The target is a Micrococcaceae lipoprotein with a Yx(FWY)xxD motif.

Target sequence: MKLTFSAAAALLAAGLLGLTGCGAGDNTATAPEPESVAPAPPTPSVPQTPLAPEPQGGAELKVADSDLGEIVVDSRGMTVYYFTKDVKDSGKSNCTGECIAAWPPVLTESDNPKVEGITATIGTITTPEGRKQITIDGMPIYYWVKDKAPGDTTGQGVNDVWYVVAPDGEMVRK

Starting nanobody, numbered sequentially along the chain: QVQLQESGGGLVQAGGSLRLSCAASGSNISNNIMGWYRQAPGKQREFVAISVESLPYYAGSVKGRFTISRDNAKNTVYLQMNSLEPEDTAVYYCNVMIGREDYWGQGTQVTVSA

Predicted complex (target, then binder):
Amino acid sequence: MKLTFSAAAALLAAGLLGLTGCGAGDNTATAPEPESVAPAPPTPSVPQTPLAPEPQGGAELKVADSDLGEIVVDSRGMTVYYFTKDVKDSGKSNCTGECIAAWPPVLTESDNPKVEGITATIGTITTPEGRKQITIDGMPIYYWVKDKAPGDTTGQGVNDVWYVVAPDGEMVRK
Amino acid sequence: QVQLQESGGGLVQAGGSLRLSCAASGSNISNNIMGWYRQAPGKQREFVAISVESLPYYAGSVKGRFTISRDNAKNTVYLQMNSLEPEDTAVYYCNVMIGREDYWGQGTQVTVSA
């Protein structure tokens, strides 16, 4: 059983060389590593070893296998859902207000989102916040707030009104 | 640190009712997503019910039989379970999602005998 060893040690190192230290150490501004940094480096000028072509400019929706069969997912592999209270081609979502906190809309910046493996008609509607929400066969699509990772389908059957989408645009009711 | 304490589990015959409670401490949870999950023997933990603001959401297998509610003044969420079936036998876990982080209780056993 180990008692705590004070790491105090640390300390010291050093400073020793006297006042020199003052100098370097102050590289406190070491923060260059502000790596904490700006995790949002807007400068993409680095030559990246490309992963397999990530969906940069790739499909915003695609197909993945799941325990429910083939289903529509977004570019990250996250499951998307229909809401049976939506009305096909109505141009609006019936999941509004508090509903959005549980079922965020699947948003796009494109008037014509690219898709892969999906044979249904893709469109968009404008949310109350002025954003574009993707539709499949005229039905808006959503995420489920409790899905955490690609492959999660835990929104299936919730309240008997939320269901994953098949590649042909059919609602998967199982 | 958020801590969740479940209570109200036990043994009940099919068709019976139980009410689970989950008291939270260490944070005010009034505007957070709270709910219940369960894990039956040999199965993965599964969604049962959550409350998002004032709206409840249920797994299809419990809708119409279970009712989630909360008392924000007591920092507590409840699960009223009616018409219990043997398939409802599981350890029931309270959950709160604060930001993107999930916090869990230790669970309370519910056993429904035929």

All structures and binding effects described here are computed predictions, not measurements.

The first mutant is Y57F/M97Q. The binder's Tyr57, in CDR2, rests against target Ala102, Trp103, Trp144 and Val158, while Met97, in CDR3, only grazes target Val145, Lys146 and Lys148. Introduced into the binder, the pair improves predicted affinity and is carried forward. Phe57 keeps the same nonpolar neighbors, and Gln97 hydrogen-bonds to both lysines, though the binder's Val52 leaves target Ala101 and its Ser54 loses a backbone hydrogen bond to target Glu98. An amide probably suits the lysines better than methionine does, but neither mutation is tested alone.

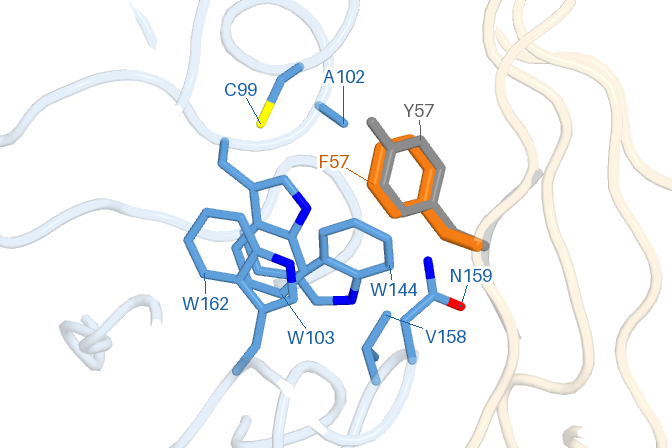
Y57F near target Trp103, Trp144 and Val158, with the old side chain gray, the new one orange and target residues blue. In every panel, a dashed line is a polar contact in that particular model; some don't hold up in repeat predictions, and the text doesn't count them.

Y58K replaces a CDR2 tyrosine whose backbone hydrogen-bonds to target Asn159. Following this mutation, the complex shows severely impaired binding in the prediction, and no reliable pose emerges. Lysine could make the same backbone bonds, so the contacts do not explain the loss. The ring may help hold this stretch in shape.

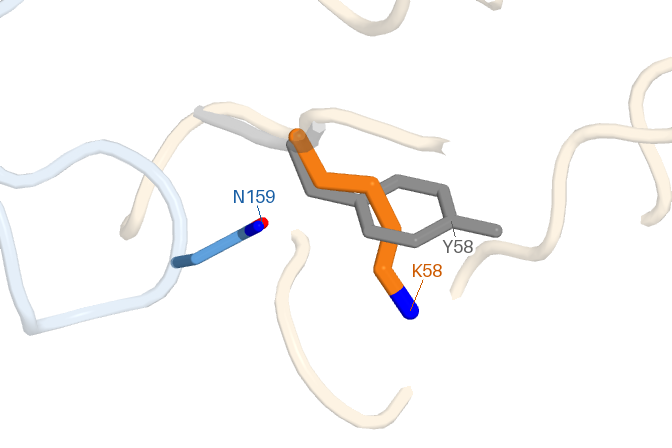
Y58K beside target Asn159.

P56Y alters another CDR2 residue that hydrogen-bonds to target Asn159 through its backbone. Given this mutation, predicted binding drops sharply. Tyr56 keeps that bond, and the binder's Ser54 even regains its backbone bond to target Glu98. The contacts offer no explanation, though a bulky ring may fit the loop poorly.

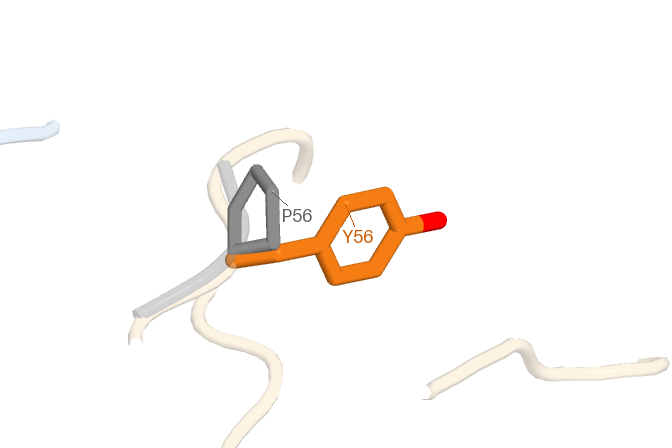
P56Y, with no target residue close enough to draw.

D102G removes the CDR3 aspartate that forms salt bridges with target Lys146 and Lys148. Taken on its own, it appears to strongly disfavor binding, and the model cannot place the binder with confidence. Glycine has nothing to offer the two positive charges, which suggests that the carboxylate is an anchor.

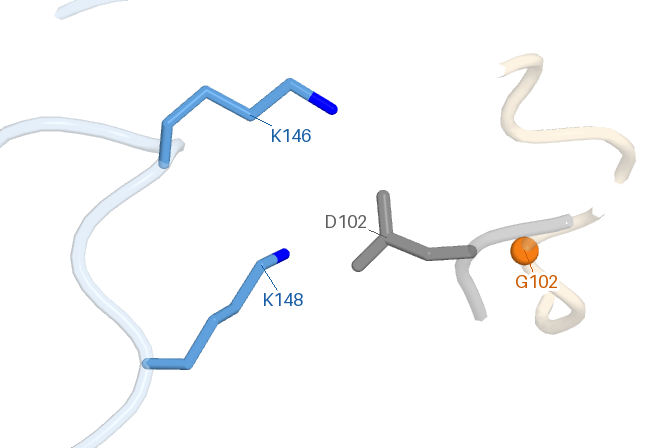
D102G by target Lys146 and Lys148.

S54V/F57L changes two CDR2 residues: Ser54 hydrogen-bonds to target Glu98, and Phe57 lies on the nonpolar patch around target Trp103 and Trp144. When both enter the parent sequence, predicted binding declines steeply, with no dependable pose. Valine lacks the hydroxyl and leucine lacks the flat ring, so either could be responsible.

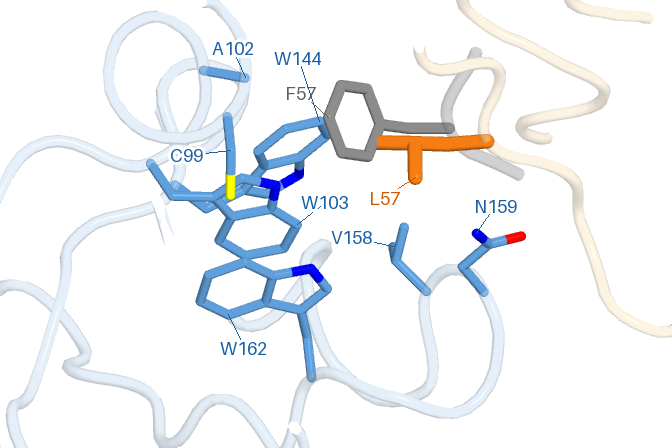
F57L among target Ala102, Trp103, Trp144 and Val158.

Y58Q/D102L replaces the binder tyrosine bonded to target Asn159 and the aspartate paired with target Lys146 and Lys148. Introduced together, these mutations badly compromise predicted affinity, and the binding pose is uncertain. Leucine cannot form salt bridges, but both positions have already proved sensitive alone, so the loss cannot be assigned to one.

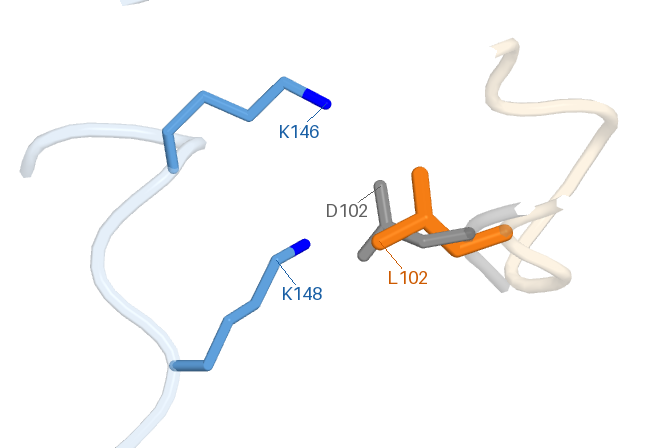
D102L by target Lys146 and Lys148.

In I50W/F57N, both original CDR2 residues touch target Trp144. Ile50 also reaches target Lys146, and Phe57 covers the rest of the nonpolar patch. Following the double mutation, the modelled complex shows greatly impaired binding and no trustworthy arrangement. Tryptophan may crowd the space that isoleucine fills, while asparagine puts a small polar group against a greasy surface.

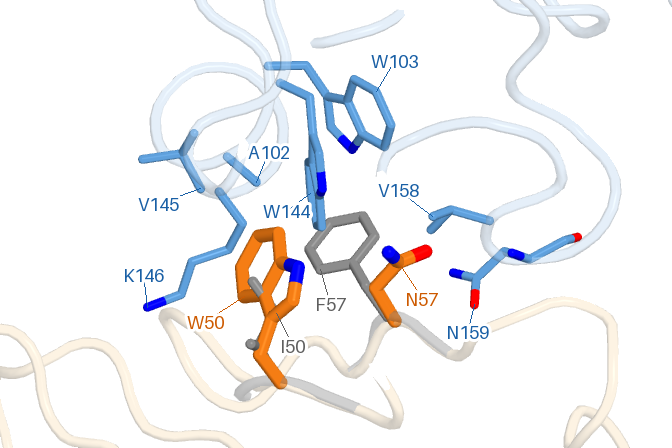
I50W and F57N near target Trp103, Trp144, Lys146 and Val158.

N32H/P56G combines a change at CDR1 Asn32, which has no lasting target contact, with one at CDR2 Pro56, whose backbone bonds to target Asn159. Given this pair, predicted binding rises, and the mutant becomes the parent sequence. His32 also makes no stable contact. Gly56 keeps the Asn159 bond, and the binder's Ser54 recovers its backbone bond to target Glu98. That recovery also occurred with Tyr56, so it cannot be the whole explanation. Glycine may let the loop relax without adding bulk, although a contribution from His32 remains possible.

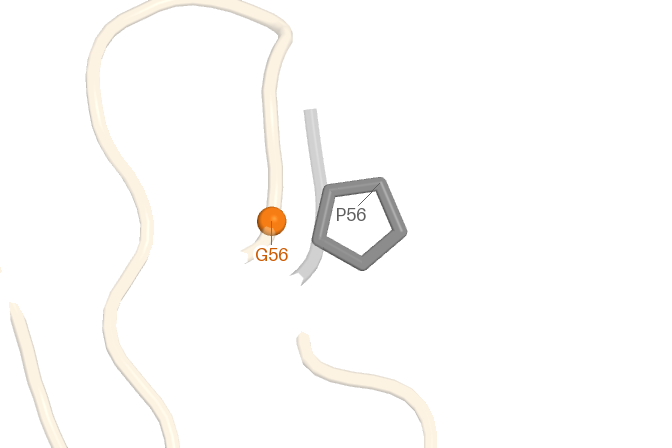
P56G, with no target residue within drawing distance.

G99A adds a methyl group to a CDR3 glycine that has no persistent target contact. Taken alone, it is predicted to disfavor binding. Ala99 gains no steady contact, and the binder shifts on the target. The loop may need a backbone conformation that glycine adopts more easily than other residues.

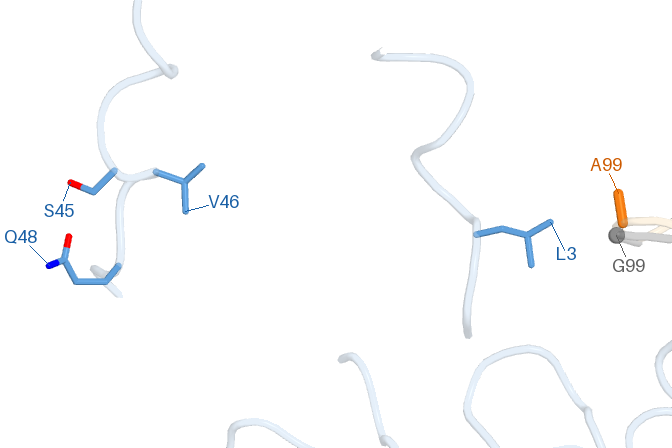
G99A near target Ser45, Val46 and Gln48.

F57M/G99N changes that same binder glycine along with the phenylalanine on target Ala102, Trp103, Trp144 and Val158. When these mutations enter the parent sequence, computed binding declines sharply. Met57 still touches all four residues and Asn99 finds no steady partner, but the binder's Gln97 loses its hydrogen bonds to target Lys146 and Lys148. A disturbed CDR3 would fit the G99A result, though methionine may also pack less well than a ring.

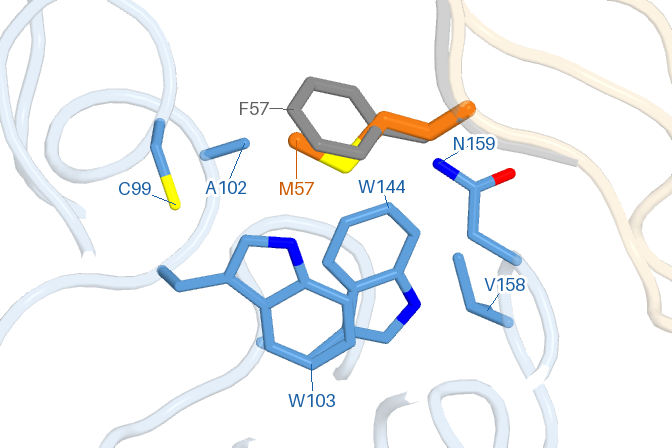
F57M among target Ala102, Trp103, Trp144 and Val158.

L55N/Y58Q alters CDR2 at Leu55, which leans on target Glu98 and Cys99 in a helix, and at Tyr58, the backbone partner of target Asn159. Introduced into the binder, the pair severely compromises predicted affinity and leaves the pose unresolved. Asparagine gives up leucine's nonpolar surface, and the ring at 58 is again missing. Either loss may matter.

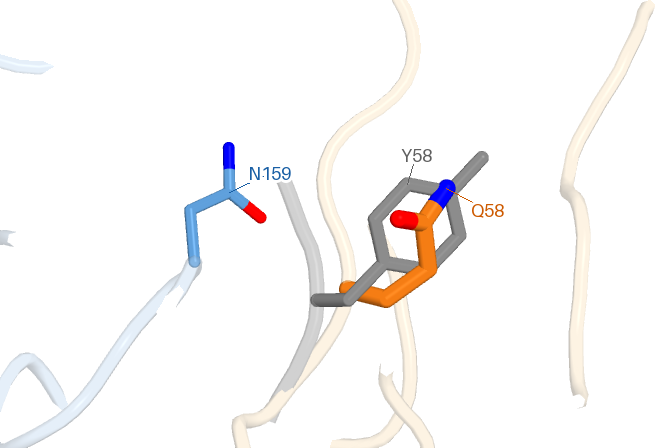
Y58Q beside target Asn159.

F57I/D102Q replaces the binder's ring on the Trp103 and Trp144 patch of the target, and its carboxylate at target Lys146 and Lys148. Following these mutations, the complex is predicted to bind far more weakly, and no convincing pose is found. Glutamine is polar but uncharged, and branched isoleucine is a poor copy of a flat ring. Their separate effects are unknown.

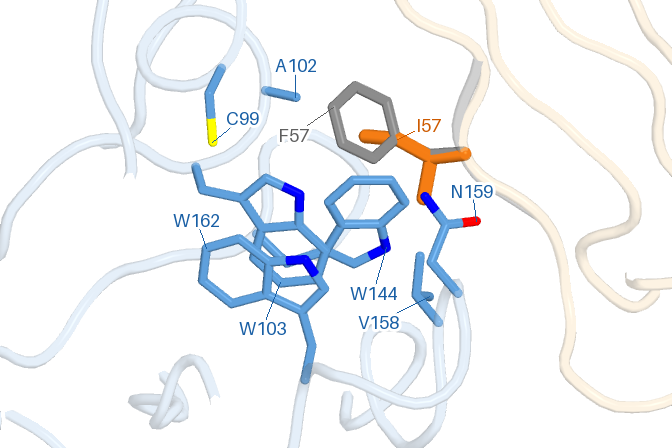
F57I among target Ala102, Trp103, Trp144 and Val158.

Q97D/R100D puts two acids into CDR3, where Gln97 hydrogen-bonds to target Lys146 and Lys148, and Arg100 just brushes Lys148. Given these mutations, predicted binding drops steeply. Asp97 forms salt bridges with both lysines, while Asp100 has no stable contact. Elsewhere in the binder, Asp102 loses its bridge to Lys148, framework Tyr37 comes off Lys146, and Val52 gains contact with target Ala102. The added acids may repel Asp102 and compete for its partners, so new salt bridges need not bring a net gain.

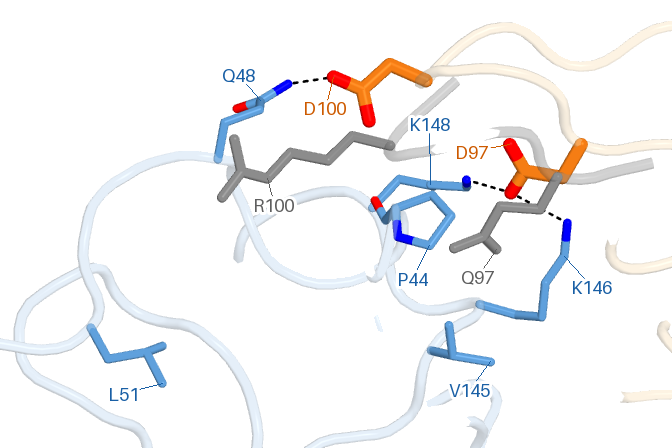
Q97D and R100D near target Val145, Lys146 and Lys148.

L55H changes only the CDR2 leucine lying against target Glu98 and Cys99. Taken on its own, it appears to strongly disfavor binding in the model, which yields no reliable pose. Histidine, like the asparagine tried earlier, is more polar than leucine, suggesting that this spot on the helix prefers a hydrophobic side chain.

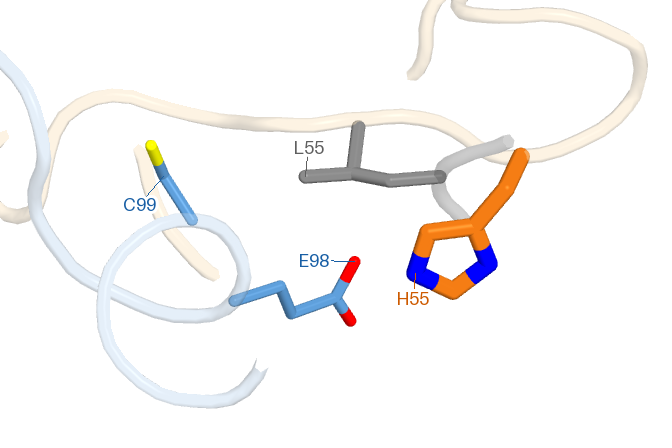
L55H against target Glu98 and Cys99.

E53K reverses the charge of a CDR2 glutamate that touches target Glu98, placing two negative charges close together. When it is introduced into the parent sequence, predicted binding improves, and the mutation is kept. Lys53 still rests against Glu98, and the pose shifts. No salt bridge appears, so relief of charge repulsion is the likeliest reason.

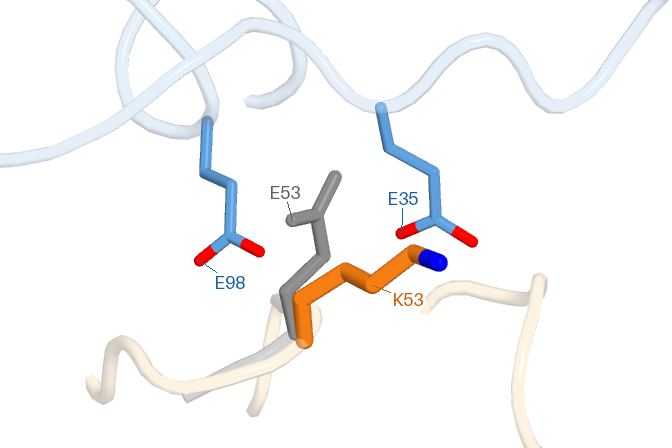
E53K near target Glu35 and Glu98.

The best design is N32H/E53K/P56G/Y57F/M97Q. It is predicted to bind far better than the starting nanobody, with a confidently modelled interface in which the binder's Arg100 also touches target Thr43.

Final sequence: QVQLQESGGGLVQAGGSLRLSCAASGSNISNHIMGWYRQAPGKQREFVAISVKSLGFYAGSVKGRFTISRDNAKNTVYLQMNSLEPEDTAVYYCNVQIGREDYWGQGTQVTVSA

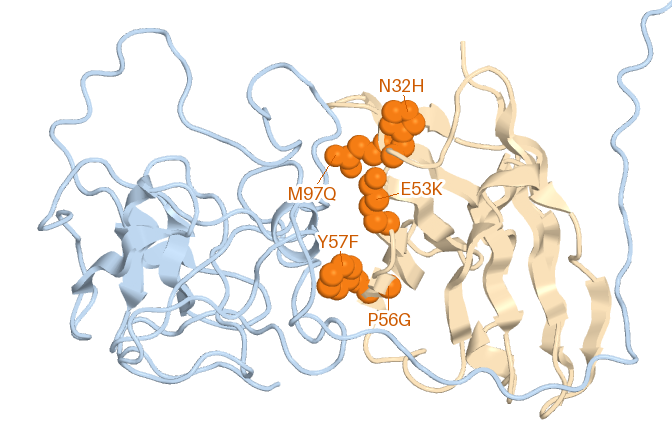
The final complex, with the target pale blue, the binder pale orange and the side chains that differ from the start as orange spheres.

The predictions favor a binder that grips this target with CDR2 and CDR3 together. Over target Ala102, Trp103, Trp144 and Val158, they favor an aromatic residue at binder position 57, although every nonaromatic replacement came with a second mutation. Against the helix bearing target Glu98 and Cys99, they favor hydrophobic Leu55 and lysine over glutamate at 53, with Ser54 retained as a hydrogen-bonding partner. Target Asn159 is held by the backbone of binder positions 56 and 58, where the best design has glycine and tyrosine.

At target Lys146 and Lys148, the favored arrangement is one binder carboxylate, Asp102, supported by the neutral amides of Asn95 and Gln97. The binder's framework adds Phe47 on target Trp144 and Val158, and a salt bridge from Lys63 to target Asp160, though neither is varied here. The predictions argue against removing the binder's Asp102 or Tyr58, crowding more acids into CDR3, placing a polar residue at 55 or a bulky ring at 56, and replacing Gly99, which seems to matter without steadily touching the target.